# Designing a minibinder against a Pseudomonas DUF6916 protein

The target is a DUF6916 domain-containing protein from Pseudomonas, and the sequence used here may cover just one domain.

Target sequence: MDSMPSFALLSAAVGQPFHLWLSPEQVLAIELIGVEEGIAMTPRHCCYHAHFALPLPYSLPQEVYRVGRPGEDGWALLLTPGMPTSDGRHVLQAVFHTDRPA

The site spans several target strands, which carry L78, T80, V95 and H97, and loops that supply M4, M41, R44 and Q62. The binder is a helical protein of 92 residues.

Starting binder: SRPLSKAEEKRVKADTKEYAEIVGDFEEIVDKAEAKGTKDAESALANFAAALHNFRDGEPDKKISAFKMVMKLLKKLLKEIGANKLLKKYSN

Predicted structure:
């Protein structure tokens, strides 16, 4: 398992469910609703964002959560509240910085 | 986002100054994390970078909580990679 998901993995998975662990015993199904490029902190990094919609009525604070595809261990991702969806779902975004290929 | 109180505005201004110092150290932090090379160092670096990004782009009324996350993840990362001089610099 990589330490973080790639831009390609996330881009291919838009519209698919992911799991967010609320606790070691409790999983919430969330939806990857978008992936986009961002502005990296350095020239040697690439930046991308992923947006996850939580099912109603869930709302979660900024924290590091374990997130993964169903049946996978996943990644420890800092998730931060963002703009809600048009149907009122709470959105958490993840920001990734990865090395640029040499 | 909601308007900030005078106390909150002062806090955001101070956090923004410290953010600039951290960004000035960012390349050194990345180099040390890459030299450590462990999966835990990579994950800690990634989440620290995400916190920096979230502070940079965050709404004014979210910046205080965002900066607390920057400092939490910075200290976790610096401990993970054994960067004792930097850890001392950013500890109160």
């Amino acid at each position: 398992m990589d330490s973080m998901p790639s831009f390609a993995l996330l881009s291919a998975a838009v519209g698919q469910p992911f799991h967010l662990w609320l606790s070691p015993e409790q999983v919430l199904a969330i939806e990857l609703i978008g992936v986009e490029e961002g502005i990296a902190m350095t020239p040697r990094h690439c930046c991308y964002h992923a947006h996850f919609a939580l099912p109603l009525p869930y709302s979660l604070p900024q924290e590091v959560y374990r997130v993964g595809r169903p049946g996978e261990d996943g990644w420890a991702l800092l998730l931060t509240p963002g703009m809600p969806t048009s149907d009122g779902r709470h959105v958490l975004q993840a920001v990734f910085h990865t090395d640029r290929p040499a | 986002s909601r308007p900030l109180s005078k106390a909150e505005e002062k806090r955001v201004k101070a956090d923004t100054k410290e953010y600039a110092e951290i960004v000035g150290d960012f390349e050194e932090i990345v180099d040390k994390a890459e030299a450590k090379g462990t999966k835990d160092a990579e994950s800690a670096l990634a989440n620290f970078a995400a916190a920096l990004h979230n502070f940079r782009d965050g709404e004014p009324d979210k910046k205080i909580s965002a900066f607390k996350m920057v400092m939490k993840l910075l200290k976790k990362l610096l401990k993970e990679i054994g960067a004792n001089k930097l850890l001392k610099k950013y500890s109160n």

All structures and binding outcomes below come from computational prediction rather than measurement. Each variant is made from the working design, the best one so far, and compared with it.

## Helices 2 and 3 against the target strands

E42→D + A50→V on the binder: predicted binding is far down against the starting design. Before the swaps, binder E42 hydrogen-bonds to target S3, and A50 rests against target L78 and V95. The variant yields no reliable pose. Valine may crowd a space that fits alanine, but neither swap is tested alone.

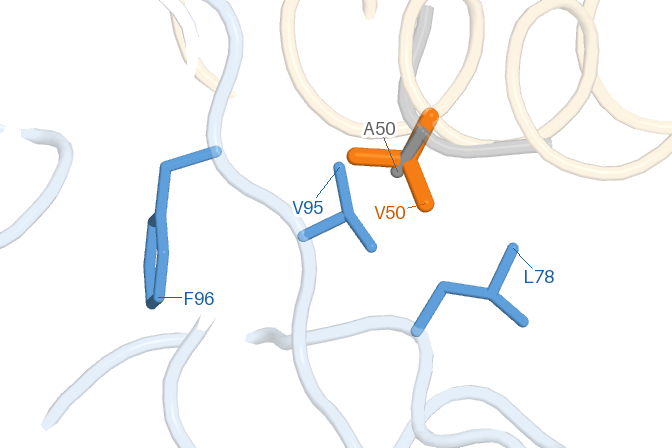
A50→V is shown near target L78, V95 and F96, with the old side chain gray, the new one orange and target residues blue. Dashes in these pictures mark polar contacts in a single prediction; only those that persist from model to model count as bonds in the text.

As I read the prediction, M69→S is a large loss for binding. The binder's methionine lies against target Q62 and L78, whereas serine only hydrogen-bonds to Q62. A small polar group probably cannot replace the nonpolar cover that methionine gives the leucine.

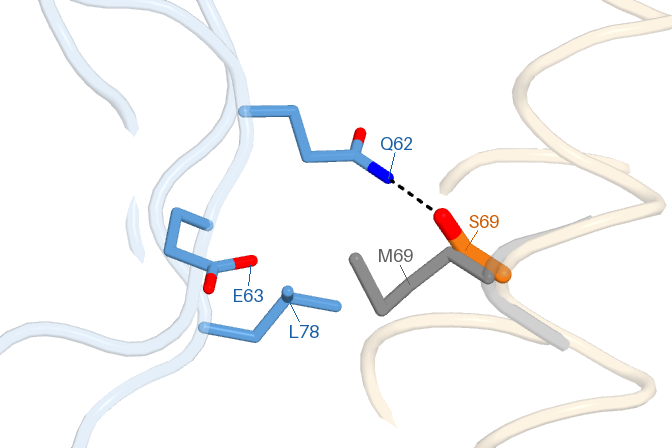
M69→S is shown with target Q62, E63 and L78.

The binder carrying Y19→L + N54→M is predicted to underperform the working design by a wide margin. Originally, Y19 on helix 1 grazes target M41, and N54 on helix 2 hydrogen-bonds to target T80. The variant cannot be placed on the target with confidence, so the cause stays unresolved.

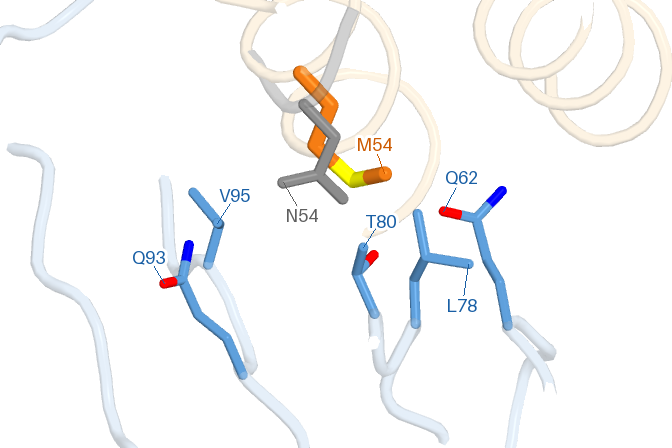
N54→M is shown among target Q62, L78 and T80.

Relative to the working design, N54→Y seems to leave modelled complex formation unaffected. Tyrosine trades the hydrogen bond to target T80 for packing against Q62, T80 and P81. Nearby, binder H53 loses its bond to target H49 and gains contact with M41. These gains and losses may cancel.

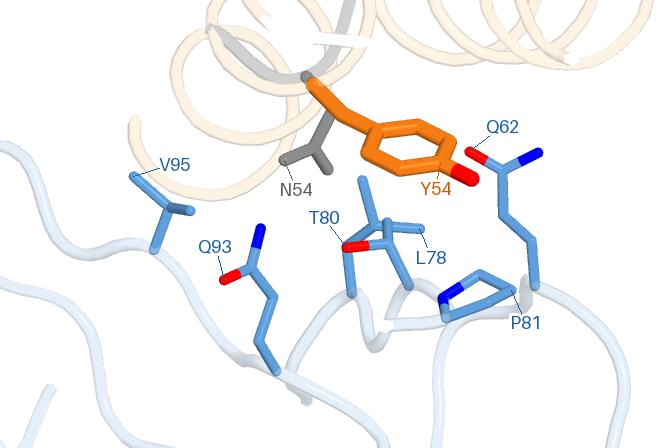
N54→Y appears beside target Q62, T80 and P81.

Were the binder to take on N54→S, the expected result would be improved binding. Serine hydrogen-bonds to target Q62, where asparagine bonded to T80. A small hydroxyl is a reasonable partner for this polar patch, though exchanging one bond for another does not explain the gain. This variant becomes the working design.

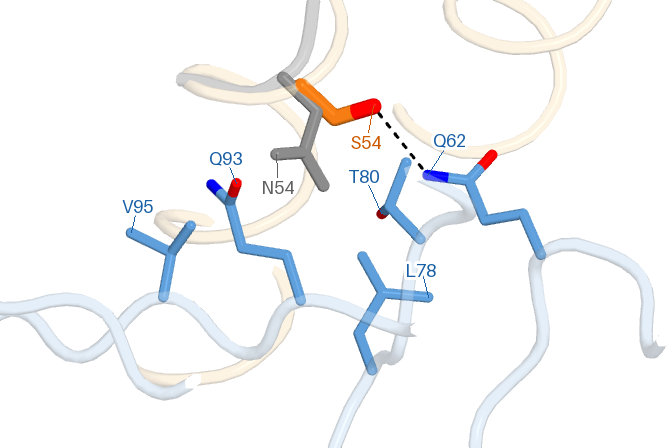
N54→S appears beside target Q62, L78 and T80.

## Around target M41, M4 and the neighbouring strands

Next to the working design, the Y19→V variant is predicted to bind worse. Binder Y19 only brushes target M41, and valine makes no lasting contact. So faint a contact hardly explains the loss, and the ring may also support the binder's own fold.

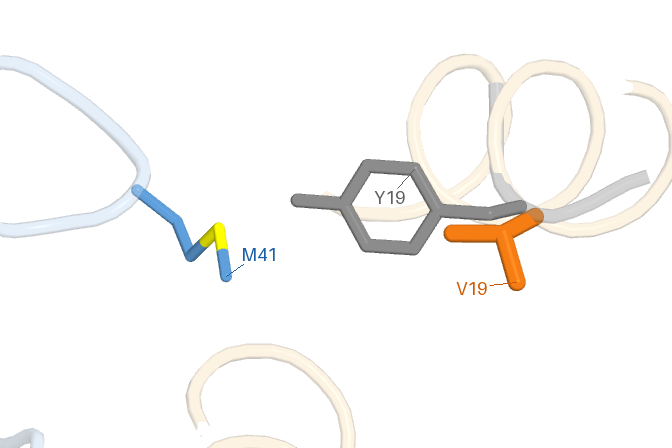
Y19→V is shown with target M41.

S43→T + A66→Y on the binder: computed binding is up, and both swaps are carried forward. On helix 2, threonine skims target S3, M4 and A76, much as serine does. On helix 3, tyrosine settles against target Q62 and T80, where alanine hardly reaches Q62. Binder S54 shifts its hydrogen bond from target Q62 to T80, and binder L73 loses contact with target V64. The new packing is a tempting explanation, but neither swap can be credited alone.

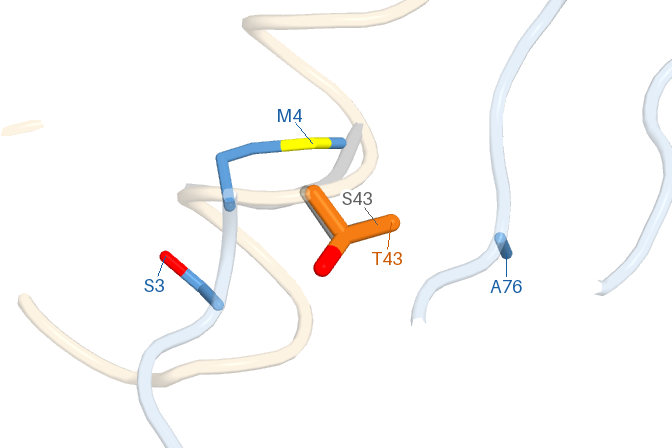
S43→T is shown near target S3, M4 and A76.

The way I see it, A46→N + H53→I is a predicted gain for binding. Both positions lie on helix 2. Asparagine keeps alanine's contact with target M4 and adds hydrogen bonds to the backbone of target V95 and H97. Binder H53, by now resting on target C47 and V95, gives way to an isoleucine against M41, V95 and H97. An amide suits exposed backbone and a hydrocarbon suits this largely nonpolar patch, so either may help, even though binder E42 loses its bond to target S3. Both swaps join the working design.

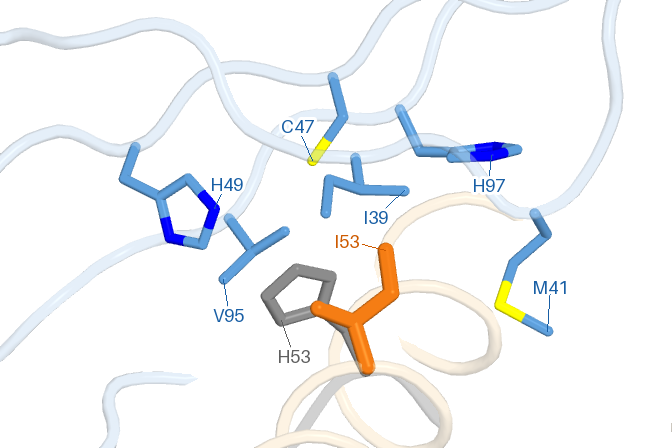
H53→I is shown among target M41, C47, V95 and H97.

The binder carrying N46→Q + Y66→A matches the working design in predicted binding and is not adopted. Glutamine keeps the contact with target M4 and the backbone bond to H97, and leans on H97, but loses the bond to V95. Alanine gives up the ring's packing on target Q62 and T80. Binder K39 also loses its bond to the backbone of target M1, and binder T43 its contact with M4. The contacts do not explain why these losses cost so little.

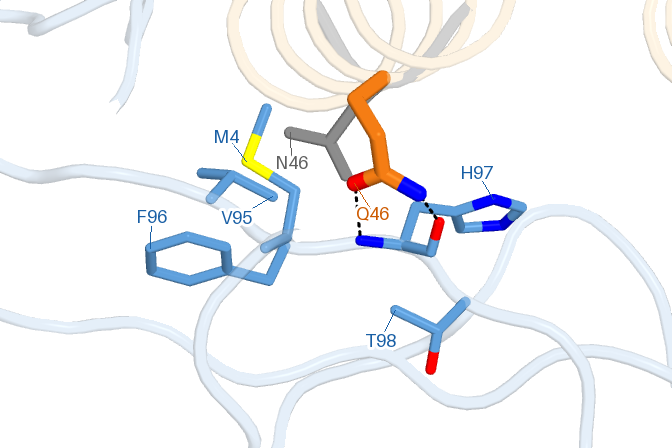
N46→Q appears with target M4, V95 and H97.

Relative to the working design, N47→Y seems to disfavor complex formation in the model. Binder N47, on helix 2, hydrogen-bonds to the backbone of target A76 and L78 and nestles against L77 and L78. Tyrosine keeps only the A76 bond and lies against target V64 and A76. Binder K39, T43 and N46 lose their links to target M1, M4 and V95, respectively. The ring probably cannot reproduce the compact amide's two-point grip on the strand.

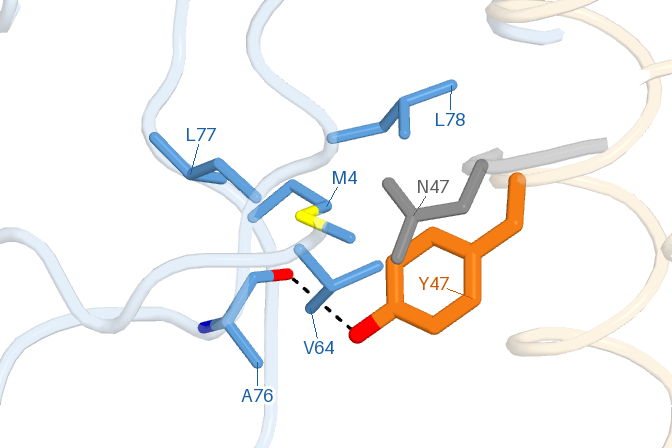
N47→Y appears with target V64, A76 and L78.

## The early turns of helix 1

Were the binder to take on R11→E + A14→K, we would expect essentially no change in binding. Neither position holds a contact with the target before or after, which likely explains why their charges matter so little. The working design stays as it is.

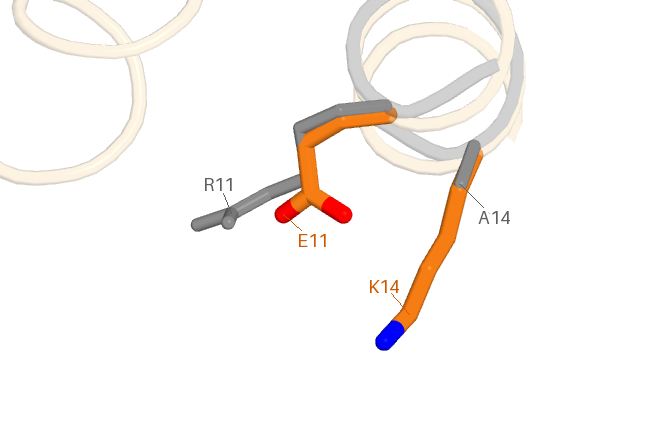
R11→E + A14→K is shown with no target residue close enough to draw.

## The flanks at target T80 and M41

Next to the working design, the S54→N variant is predicted to bind about equally well. Both side chains hydrogen-bond to target T80. Binder K39 switches its bond from target M1 to S3, binder S65 gains one to target Q62, and binder A50 loses contact with target L78. Serine stays, although its earlier advantage apparently depends on the surrounding residues.

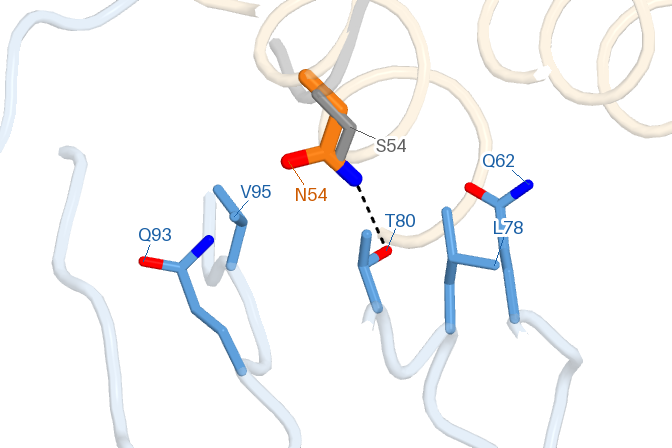
S54→N is shown near target Q62, L78 and T80.

I53→L + R56→V on the binder: predicted binding is flat. Leucine retains contact with target M41 and V95 but not H97. Valine, also on helix 2, gives up arginine's packing and backbone hydrogen bond at target I39, and binder K39 lets go of target M1. These contacts appear dispensable in this combination, and neither swap is kept.

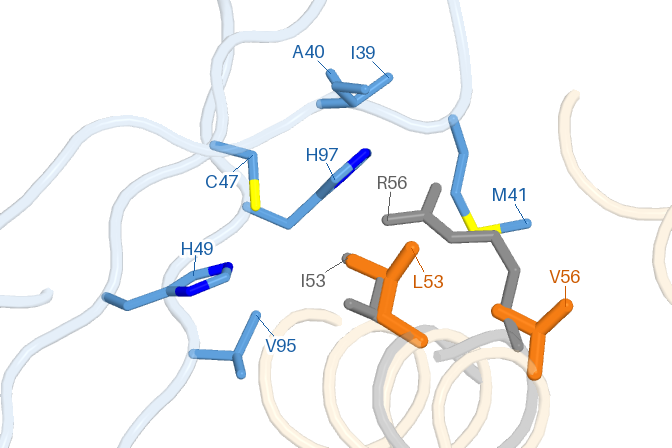
I53→L + R56→V is shown with target I39, M41, V95 and H97.

As I read the model, K39→E + Y66→R is a non-event for binding. On helix 2, glutamate loses lysine's bond to the backbone of target M1 and only grazes M1 and D2. Arginine replaces tyrosine's packing on target Q62 and T80 with a bond to the P81 backbone, while binder S54 turns from T80 to Q62. This flank seems to accept several arrangements, and the working design is unchanged.

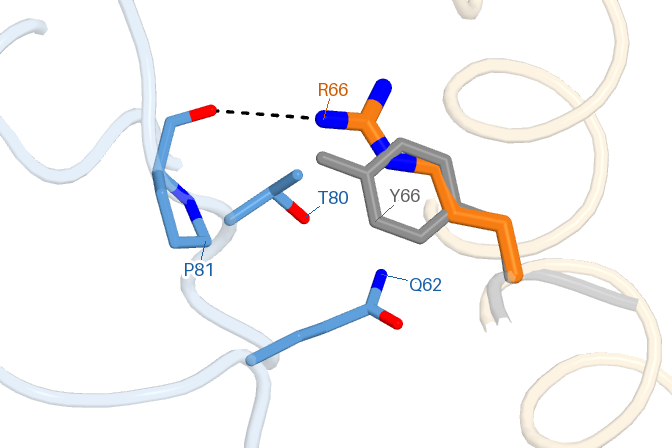
Y66→R appears beside target Q62, T80 and P81.

The binder carrying S54→N + Y66→R roughly matches the working design in computed binding and is set aside. Asparagine preserves the hydrogen bond to target T80 and adds packing there, perhaps offsetting an arginine that only brushes target Q62, T80 and P81. Binder E34 loses its salt bridge to target R44, and binder A50 its contact with L78, at no evident net cost.

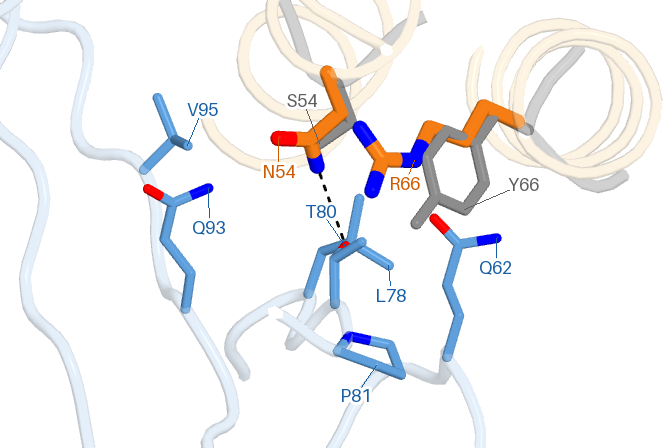
S54→N + Y66→R appears among target Q62, T80 and P81.

Relative to the working design, Y66→A + N84→E seems to leave predicted complex formation unaffected, so neither swap is retained. Binder position 84, on helix 4, makes no lasting target contact either way. Alanine barely reaches target Q62, binder S54 moves its bond from T80 to Q62, and binder I53 loses target H97. Once more, the tyrosine's packing looks optional.

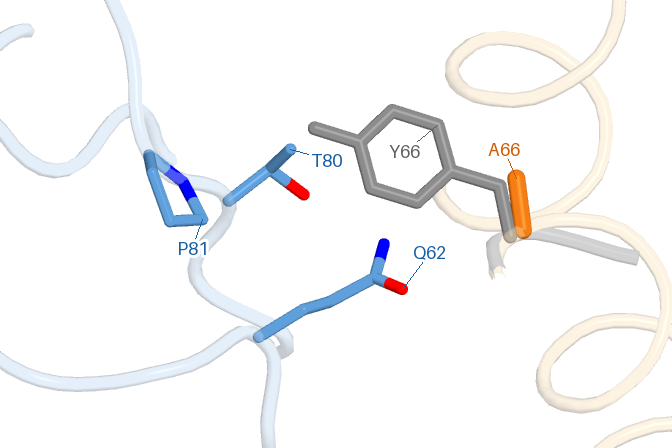
Y66→A is shown near target Q62, T80 and P81.

Were the binder to take on V30→D + I53→M, modelled binding would be about the same. On helix 1, valine rests against target H45. Aspartate hydrogen-bonds to it and forms a salt bridge with target R44, but sits near the like-charged target D99. Methionine keeps isoleucine's partners and adds target C47. Binder E34 loses its bridge to R44, and binder K39 moves from target M1 to S3. The changes may balance out, and the working design stands.

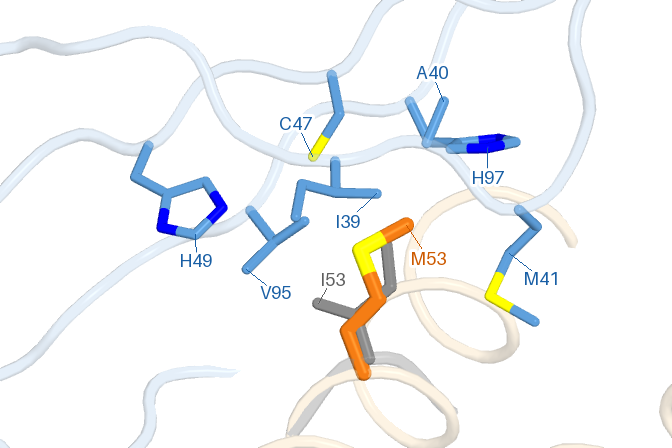
I53→M is shown among target M41, C47, V95 and H97.

## The whole interface

The best design overall carries S43→T + A46→N + H53→I + N54→S + A66→Y. It is predicted to bind far better than the start, with a confidently modelled interface.

Final binder: SRPLSKAEEKRVKADTKEYAEIVGDFEEIVDKAEAKGTKDAETALNNFAAALISFRDGEPDKKISYFKMVMKLLKKLLKEIGANKLLKKYSN

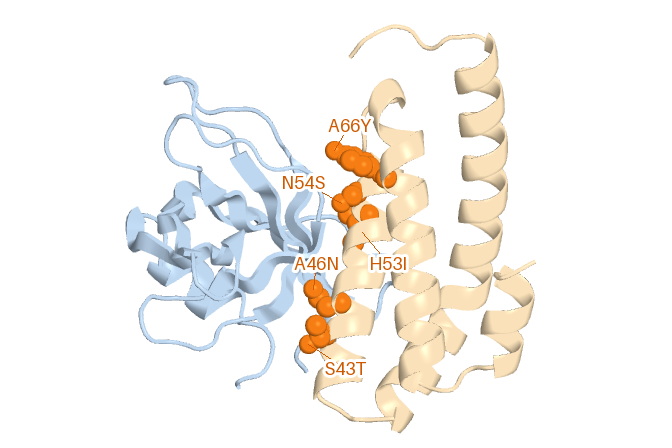
The final complex shows the target in pale blue and the binder in pale orange, with side chains that differ from the start as orange spheres.

The predictions favor a helix 2 that combines backbone hydrogen bonds with nonpolar packing. Binder N47 and an amide at 46 engage the target's strands, while A50 and a hydrophobic residue at 53 cover target V95. Isoleucine, leucine and methionine all appear acceptable at 53, though the evidence at 46, 50 and 53 comes from paired swaps.

On helix 3, the predictions favor the long nonpolar M69 over target L78. On helix 1, they prefer tyrosine to valine at 19, while binder V23 and F26 cover target M41 and the acidic D31 and E34 pair with target R44. Serine or asparagine suits binder position 54 in the final setting, and position 66 is permissive.

The swaps to avoid are serine at 69, tyrosine at 47 and valine at 19, along with the pairs E42→D + A50→V and Y19→L + N54→M.